Q: What is the target?

A: A DUF3892 domain-containing protein from Rhodobacterales, possibly just one domain of it.

Q: The target's sequence is MAAPAQVTWVKTDPSGAEILKLGGTRRSFFSKSSWELSAREAIALVEQDEWRFYVEVDEKKGWLEVLEQPDGTRKFSNQGPIQILT

The starting design, a 90-residue minibinder, is DEYEEYIRVLRRMNETERTILIIPQITMRIADDISEPLFRERELLEQEDGPEARRALRAIDRLERIVNTIERAAEKIQQFVVRRVRRRNQ

Folding the sequences together gives this model.
């Protein structure tokens, strides 16, 4: 079961089209820990079913999605709830 | 190390405190397992038109908020117990 991690910030390329880095908090035992990952590292964790990522908007969780691009590479969708951070 | 702190706190808890913590820990796990499918269902329904889709979207929105509220409450209960144990043993 993938562990949920709250995303509280992203860094994009200069155009804002691609998320390059993300960070936030997650539960770790009795604590909350800060984390920071490149998009590639975060995508790997999603694809290995180790982590899943969300943002909180209006007292709800919006879950991030990894998309496969036509060239076979992966990226986070920059549509939907993640837009509140961009 | 967060694991060592976790073990230290657990060892200082009485049996009642350990038992009470089972509920919020299970609650938080279930809340996340419910939250993601609800969000995905909402995304699908947002592509539909009509009053039934809008009604279902309102129901899902309410459920998403309730699940998040329950998870936050469970988190607060866990932290209340953990803080009491920490203060008692300092």
């Amino acid at each position: 079961m993938a562990a949920p991690a709250q995303v509280t910030w992203v860094k994009t390329d200069p155009s804002g089209a691609e998320i390059l880095k993300l960070g936030g908090t997650r539960r770790s035992f009795f604590s909350k820990s800060s984390w920071e990952l490149s998009a590639r590292e975060a995508i790997a964790l999603v694809e290995q079913d180790e982590w899943r990522f969300y943002v909180e908007v209006d007292e709800k969780k919006g879950w991030l999605e990894v998309l496969e691009q036509p060239d076979g590479t992966r990226k986070f969708s920059n549509q939907g709830p993640i837009q509140i951070l961009t | 190390d967060e694991y060592e702190e976790y073990i230290r706190v657990l060892r200082r808890m009485n049996e009642t405190e350990r038992t009470i913590l089972i509920i919020p820990q299970i609650t938080m796990r279930i809340a996340d397992d419910i939250s993601e499918p609800l969000f995905r269902e909402r995304e699908l329904l947002e592509q539909e038109d009509g009053p039934e889709a809008r009604r279902a979207l309102r129901a899902i929105d309410r459920l998403e908020r309730i699940v998040n509220t329950i998870e936050r409450a469970a988190e607060k209960i866990q932290q209340f117990v953990v803080r009491r144990v920490r203060r008692r043993n300092q």

Where does it sit?

A: Across several strands and loops. Binder helix 1 meets target F29 and F30, helix 2 lies over target R52 and W63, and helix 3 follows the target's charged stretch from E56 to K61. All structures and effects on binding here come from computation, not experiment.

Q: How do you rate the binder swaps M28E and R65K?

A: Very harmful, by prediction, so the start remains the current lead. In helix 2, E28 pairs with target R27, but binder D32 loses its own salt bridge there, suggesting competition. In helix 3, K65 loses arginine's hydrogen bond to the target's D58 backbone.

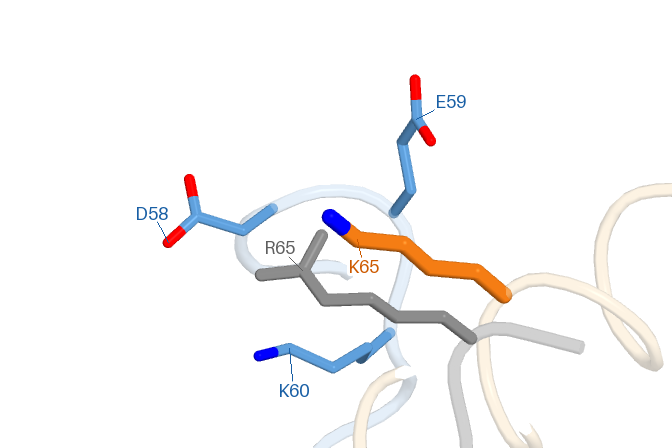
R65K near target D58, E59 and K60, with the old side chain gray, the new orange and target residues blue. The close-ups each come from a single predicted structure, whose polar contacts are dashed; the description keeps to bonds found in a majority of the models.

Q: True or false: E2D with D33N costs the binder some binding.

A: True, binding is predicted to drop. The shorter D2 in helix 1 gives up hydrogen bonds to target S28 and S33, and uncharged N33 in helix 2 loses the salt bridge to target R52.

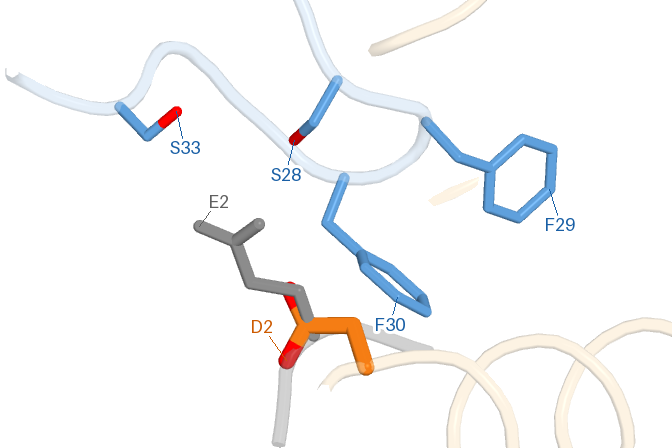
E2D near target S28, F29, F30 and S33.

Q: What impact do R29I and R72K have?

A: Predicted binding strength increases, and this design becomes the current lead. Binder position 29 makes no lasting contact either way. In helix 3, K72 keeps the salt bridge to target E56 without arginine's close approach to target K32, so eased repulsion may contribute.

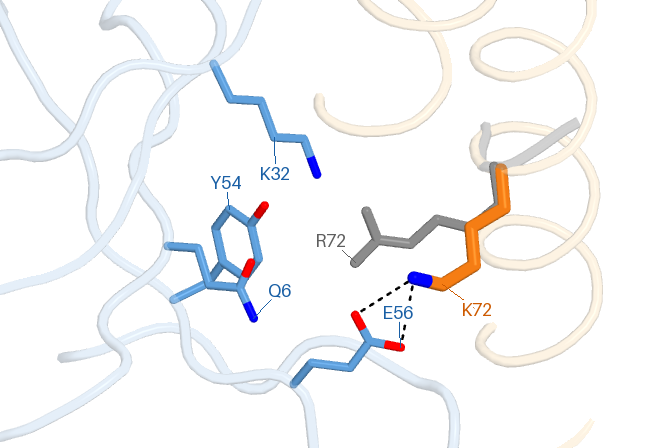
R72K near target Q6, K32, Y54 and E56.

Q: Do R40N and Q79L make it a weaker binder?

A: Yes, weaker in the model. Binder R40 lies against target W63 and hydrogen-bonds to the backbone of W63 and L64; the shorter asparagine does neither. L79 touches target F30 but cannot make glutamine's hydrogen bond to its backbone.

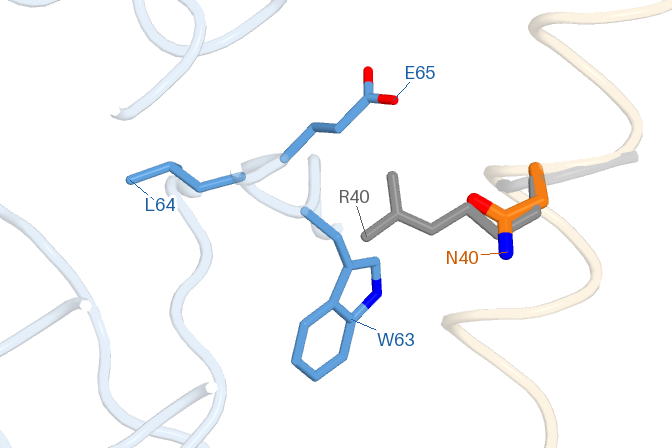
R40N near target W63, L64 and E65.

Q: How do you rate F39L with E71L?

A: Very harmful, most likely, with no reliable pose predicted. In the current lead, binder F39 covers target G62, W63 and P81, while binder E71 bridges target R27 and K61. Leucine offers neither the broad ring nor the charge.

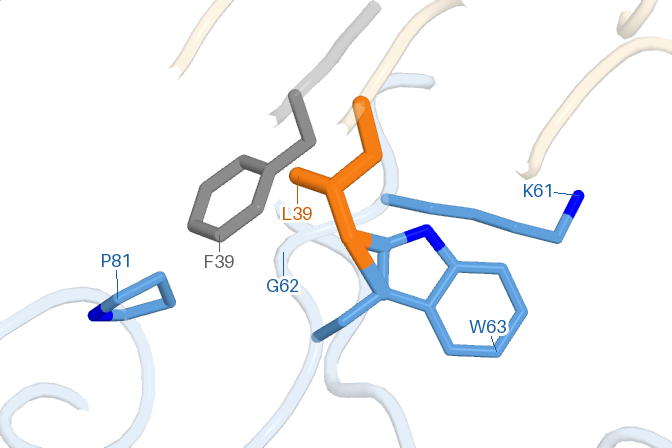
F39L near target K61, G62, W63 and P81.

Q: True or false: V9M with D33P costs some binding.

A: True, the model predicts a loss. Binder M9 touches target F30 just as valine does. P33 drops the salt bridge to target R52 and, lacking a backbone NH, may disturb helix 2.

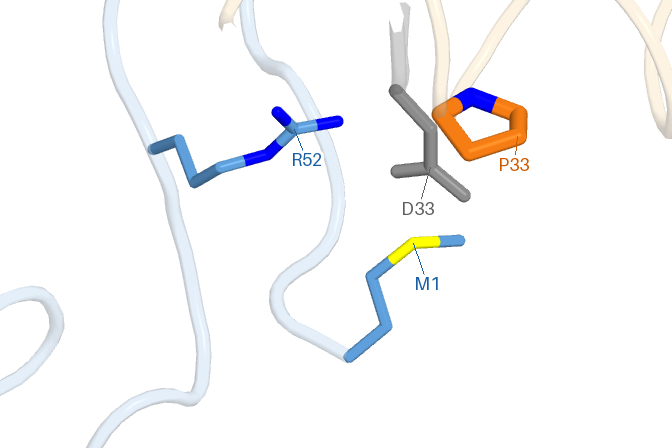
D33P near target M1 and R52.

Q: What is the impact of Y6F and F39L?

A: Predicted binding strength falls sharply. Binder F6 still rests against target F29 and F30, but L39 retains only target W63, losing G62 and P81. That makes the smaller side chain at 39 the likelier cause.

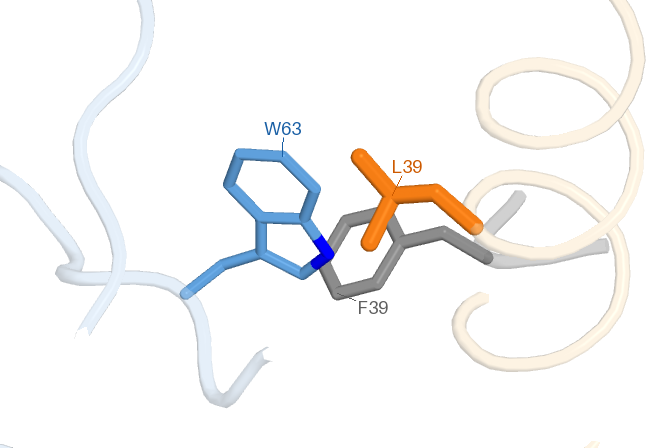
F39L near target W63, with the old binder laid onto the new pose.

Q: Do Y6L and E71D weaken it?

A: No, predicted binding is about unchanged, and the current lead stays. Binder L6 still meets target F29 and F30, and D71 keeps the salt bridges to target R27 and K61. Hydrophobic bulk at 6 and negative charge at 71 seem sufficient.

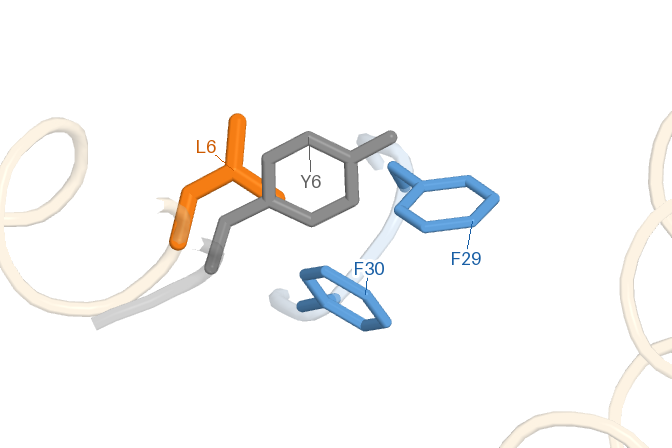
Y6L near target F29 and F30.

Q: How do you rate E36P with E75K?

A: Severely harmful, by prediction, and the pose is uncertain. The swaps remove acids that pair with target R52 and K32, respectively. Proline may also kink helix 2, while K75 would face a like charge.

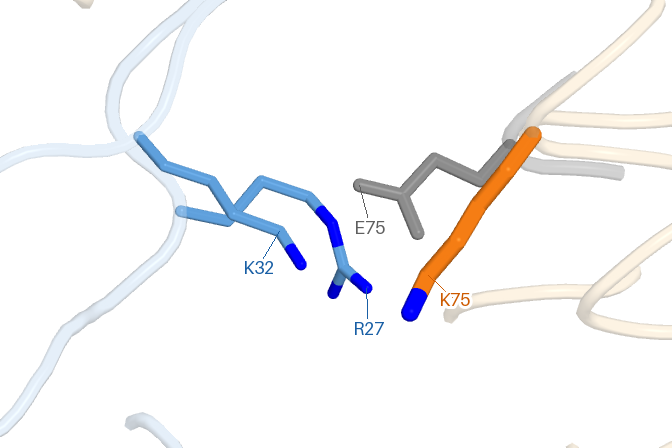
E75K near target R27 and K32, with the variant laid onto the earlier design's pose.

Q: True or false: R65D with E71M costs some binding.

A: True, a large loss is predicted, with no dependable pose. Binder D65 would bring an acid toward target D58 and E59, and M71 has no charge to offer target R27 and K61.

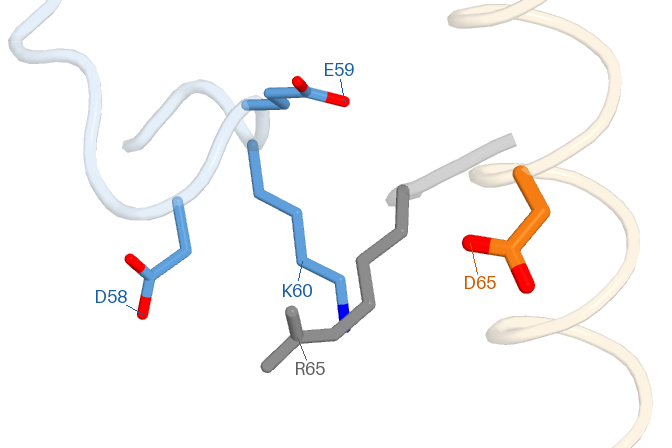
R65D near target D58, E59 and K60.

Q: What impact do E36I and N68Q have?

A: Computed binding drops steeply, and the model cannot place the binder with confidence. Isoleucine cannot pair with target R52. Binder N68 hydrogen-bonds to target E56 and the E59 backbone, a fit the longer glutamine may spoil.

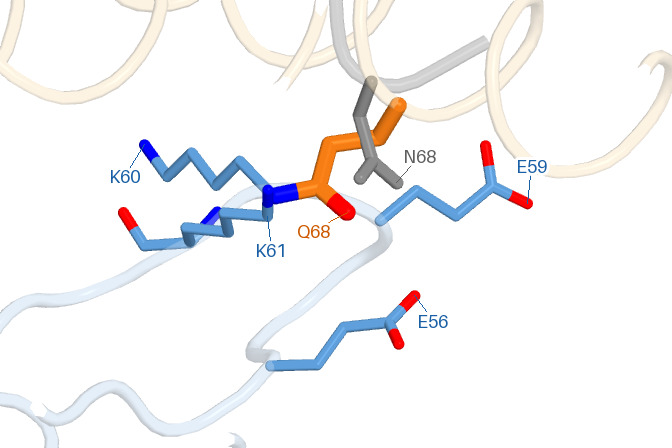
N68Q near target E56, E59, K60 and K61.

Q: Do E2D and F39M make it weaker?

A: Yes, weaker as predicted by the model. Binder D2 loses its hold on the target's serines, and M39 touches only target W63. Neighboring binder R40 also lets go of target W63 and L64, so the phenylalanine ring may steady this whole patch.

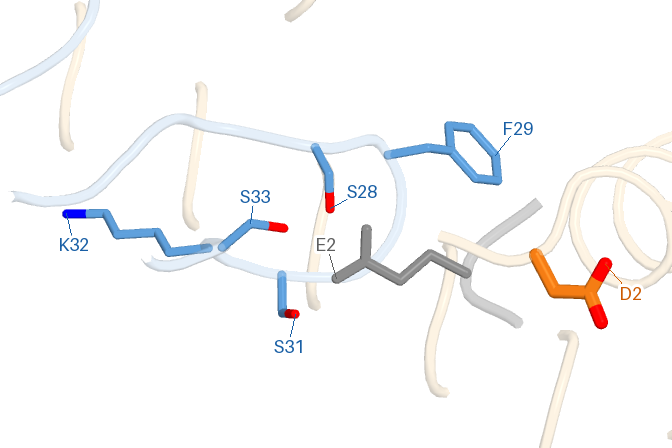
E2D near target S28, F29, S31, K32 and S33.

Q: How do you rate E36K with R65K?

A: Harmful, most likely. Binder K36 still touches target W63 but replaces the salt bridge to target R52 with a like charge. K65 lies along target E59 and K60, without arginine's hydrogen bond to the D58 backbone.

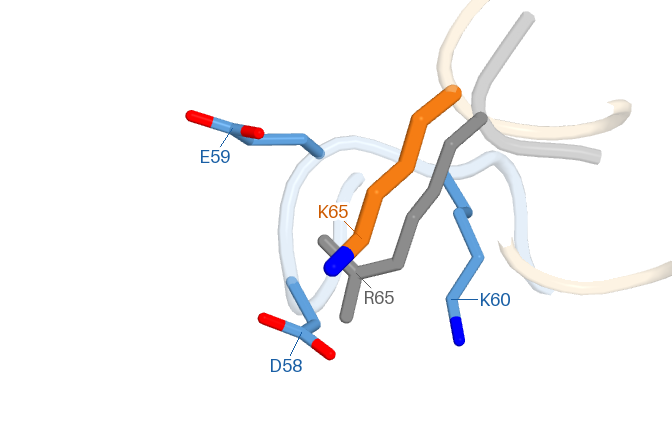
R65K near target D58, E59 and K60.

Q: True or false: E2F with N68K costs some binding.

A: True, and the predicted loss is large. Binder F2 touches target S31 but cannot hydrogen-bond to the serines. K68 gains a salt bridge to target E56 yet loses asparagine's hydrogen bonds, while binder D61 and E64 disengage from target K60. The longer side chain may displace helix 3.

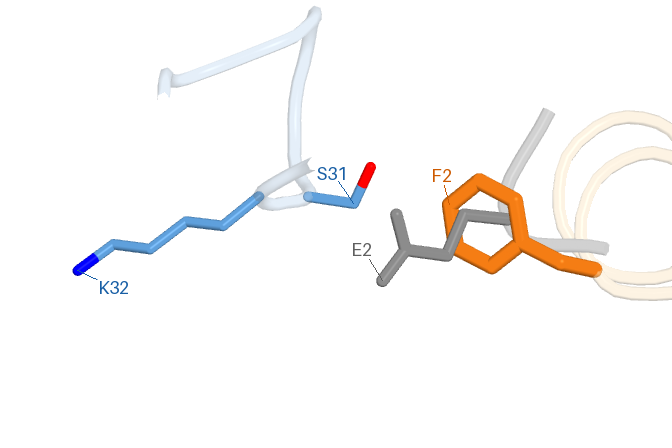
E2F near target S31 and K32, with the old binder laid onto the new pose.

Q: What is the impact of R65Q and Q78M?

A: Modelled binding strength decreases. Binder M78 keeps glutamine's contact with target F30, but Q65 no longer engages target D58 or K60, and binder E71 loses its salt bridge to target R27. Position 65 is the likelier cause.

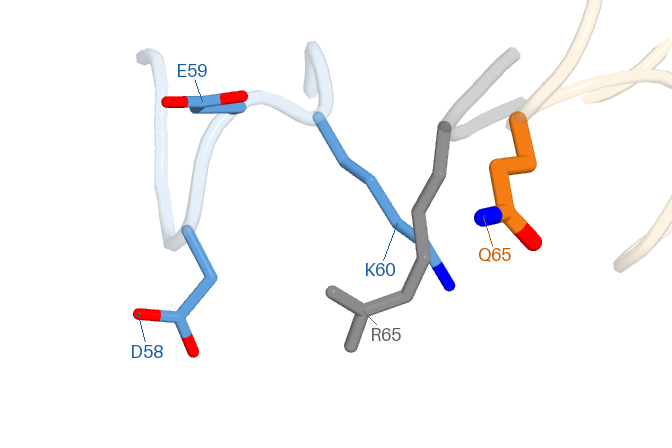
R65Q near target D58, E59 and K60.

Q: Do E64M and R65K make it weaker?

A: No, stronger by prediction, and this design becomes the current lead. Binder M64 rests against target K60, as glutamate does, while K65 runs along target D58, E59 and K60 and forms a salt bridge with D58. R65K also appears in designs that fare worse, without that bridge, so its value seems to depend on its partners.

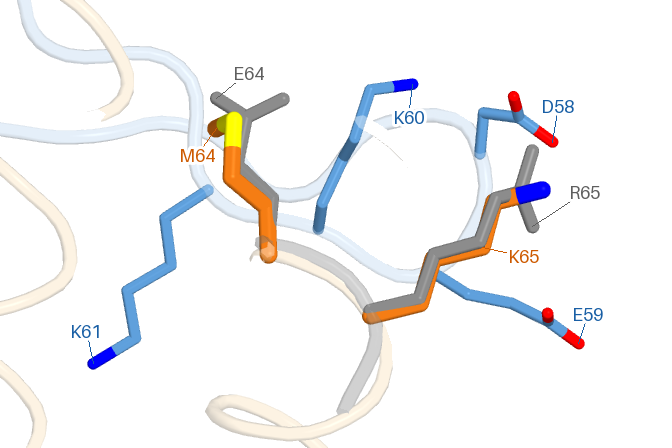
R65K and E64M near target D58, E59, K60 and K61.

Q: How do you rate D33M with Q79Y?

A: Neutral, most likely, so neither is kept. Binder M33 touches target M1 but loses the salt bridge to R52. Y79 lies against target F30 and S31, moving glutamine's backbone hydrogen bond from F30 to S31. A gain may offset a loss, or both may matter little.

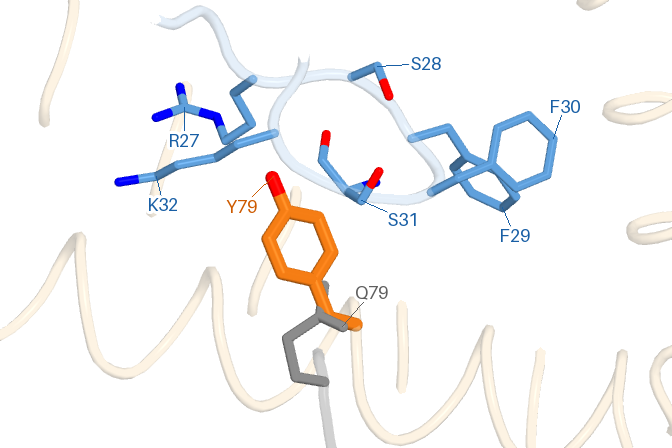
Q79Y near target R27, S28, F29, F30, S31 and K32.

Q: Which design is best overall?

A: The one carrying R29I, R72K, E64M and R65K. It has a confidently modelled interface and is predicted to bind better than the start. Its sequence is DEYEEYIRVLRRMNETERTILIIPQITMIIADDISEPLFRERELLEQEDGPEARRALRAIDRLMKIVNTIEKAAEKIQQFVVRRVRRRNQ

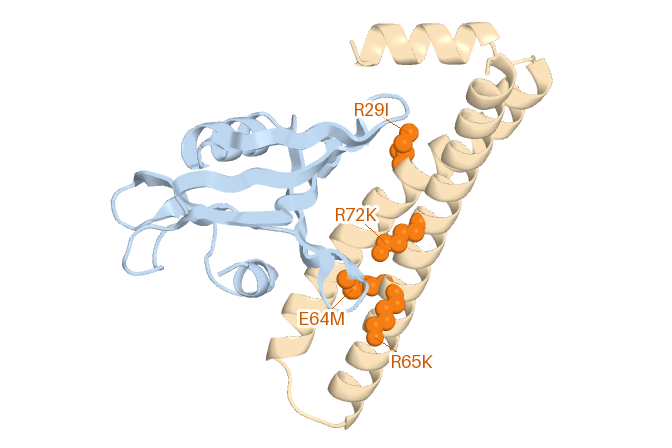
The final complex, with the target pale blue, the binder pale orange and side chains that differ from the start as orange spheres.

Q: What does this target want from a binder?

A: The swaps come in pairs, so each position's role is an inference. The predictions favor phenylalanine at binder 39 over target G62, W63 and P81, with arginine at 40 reaching the nearby backbone. Target F29 and F30 suit a hydrophobic cradle from binder 6, 9, 10 and 21, with tyrosine or leucine at 6.

They also favor acids facing the target's positive charges: binder E36 for R52, D32 and either acid at 71 for R27 and K61, and E75 for K32. Along the target's stretch from E56 to K60, they favor asparagine at binder 68, lysine at 72, and lysine at 65 beside methionine at 64. Glutamate at binder 2 suits the target's serines, while 33 and 79 allow some variation.

The predictions argue against giving up the ring at 39, removing the negative charge at 36 or 71, removing the positive charge at 65, lengthening 68, or putting proline into helix 2.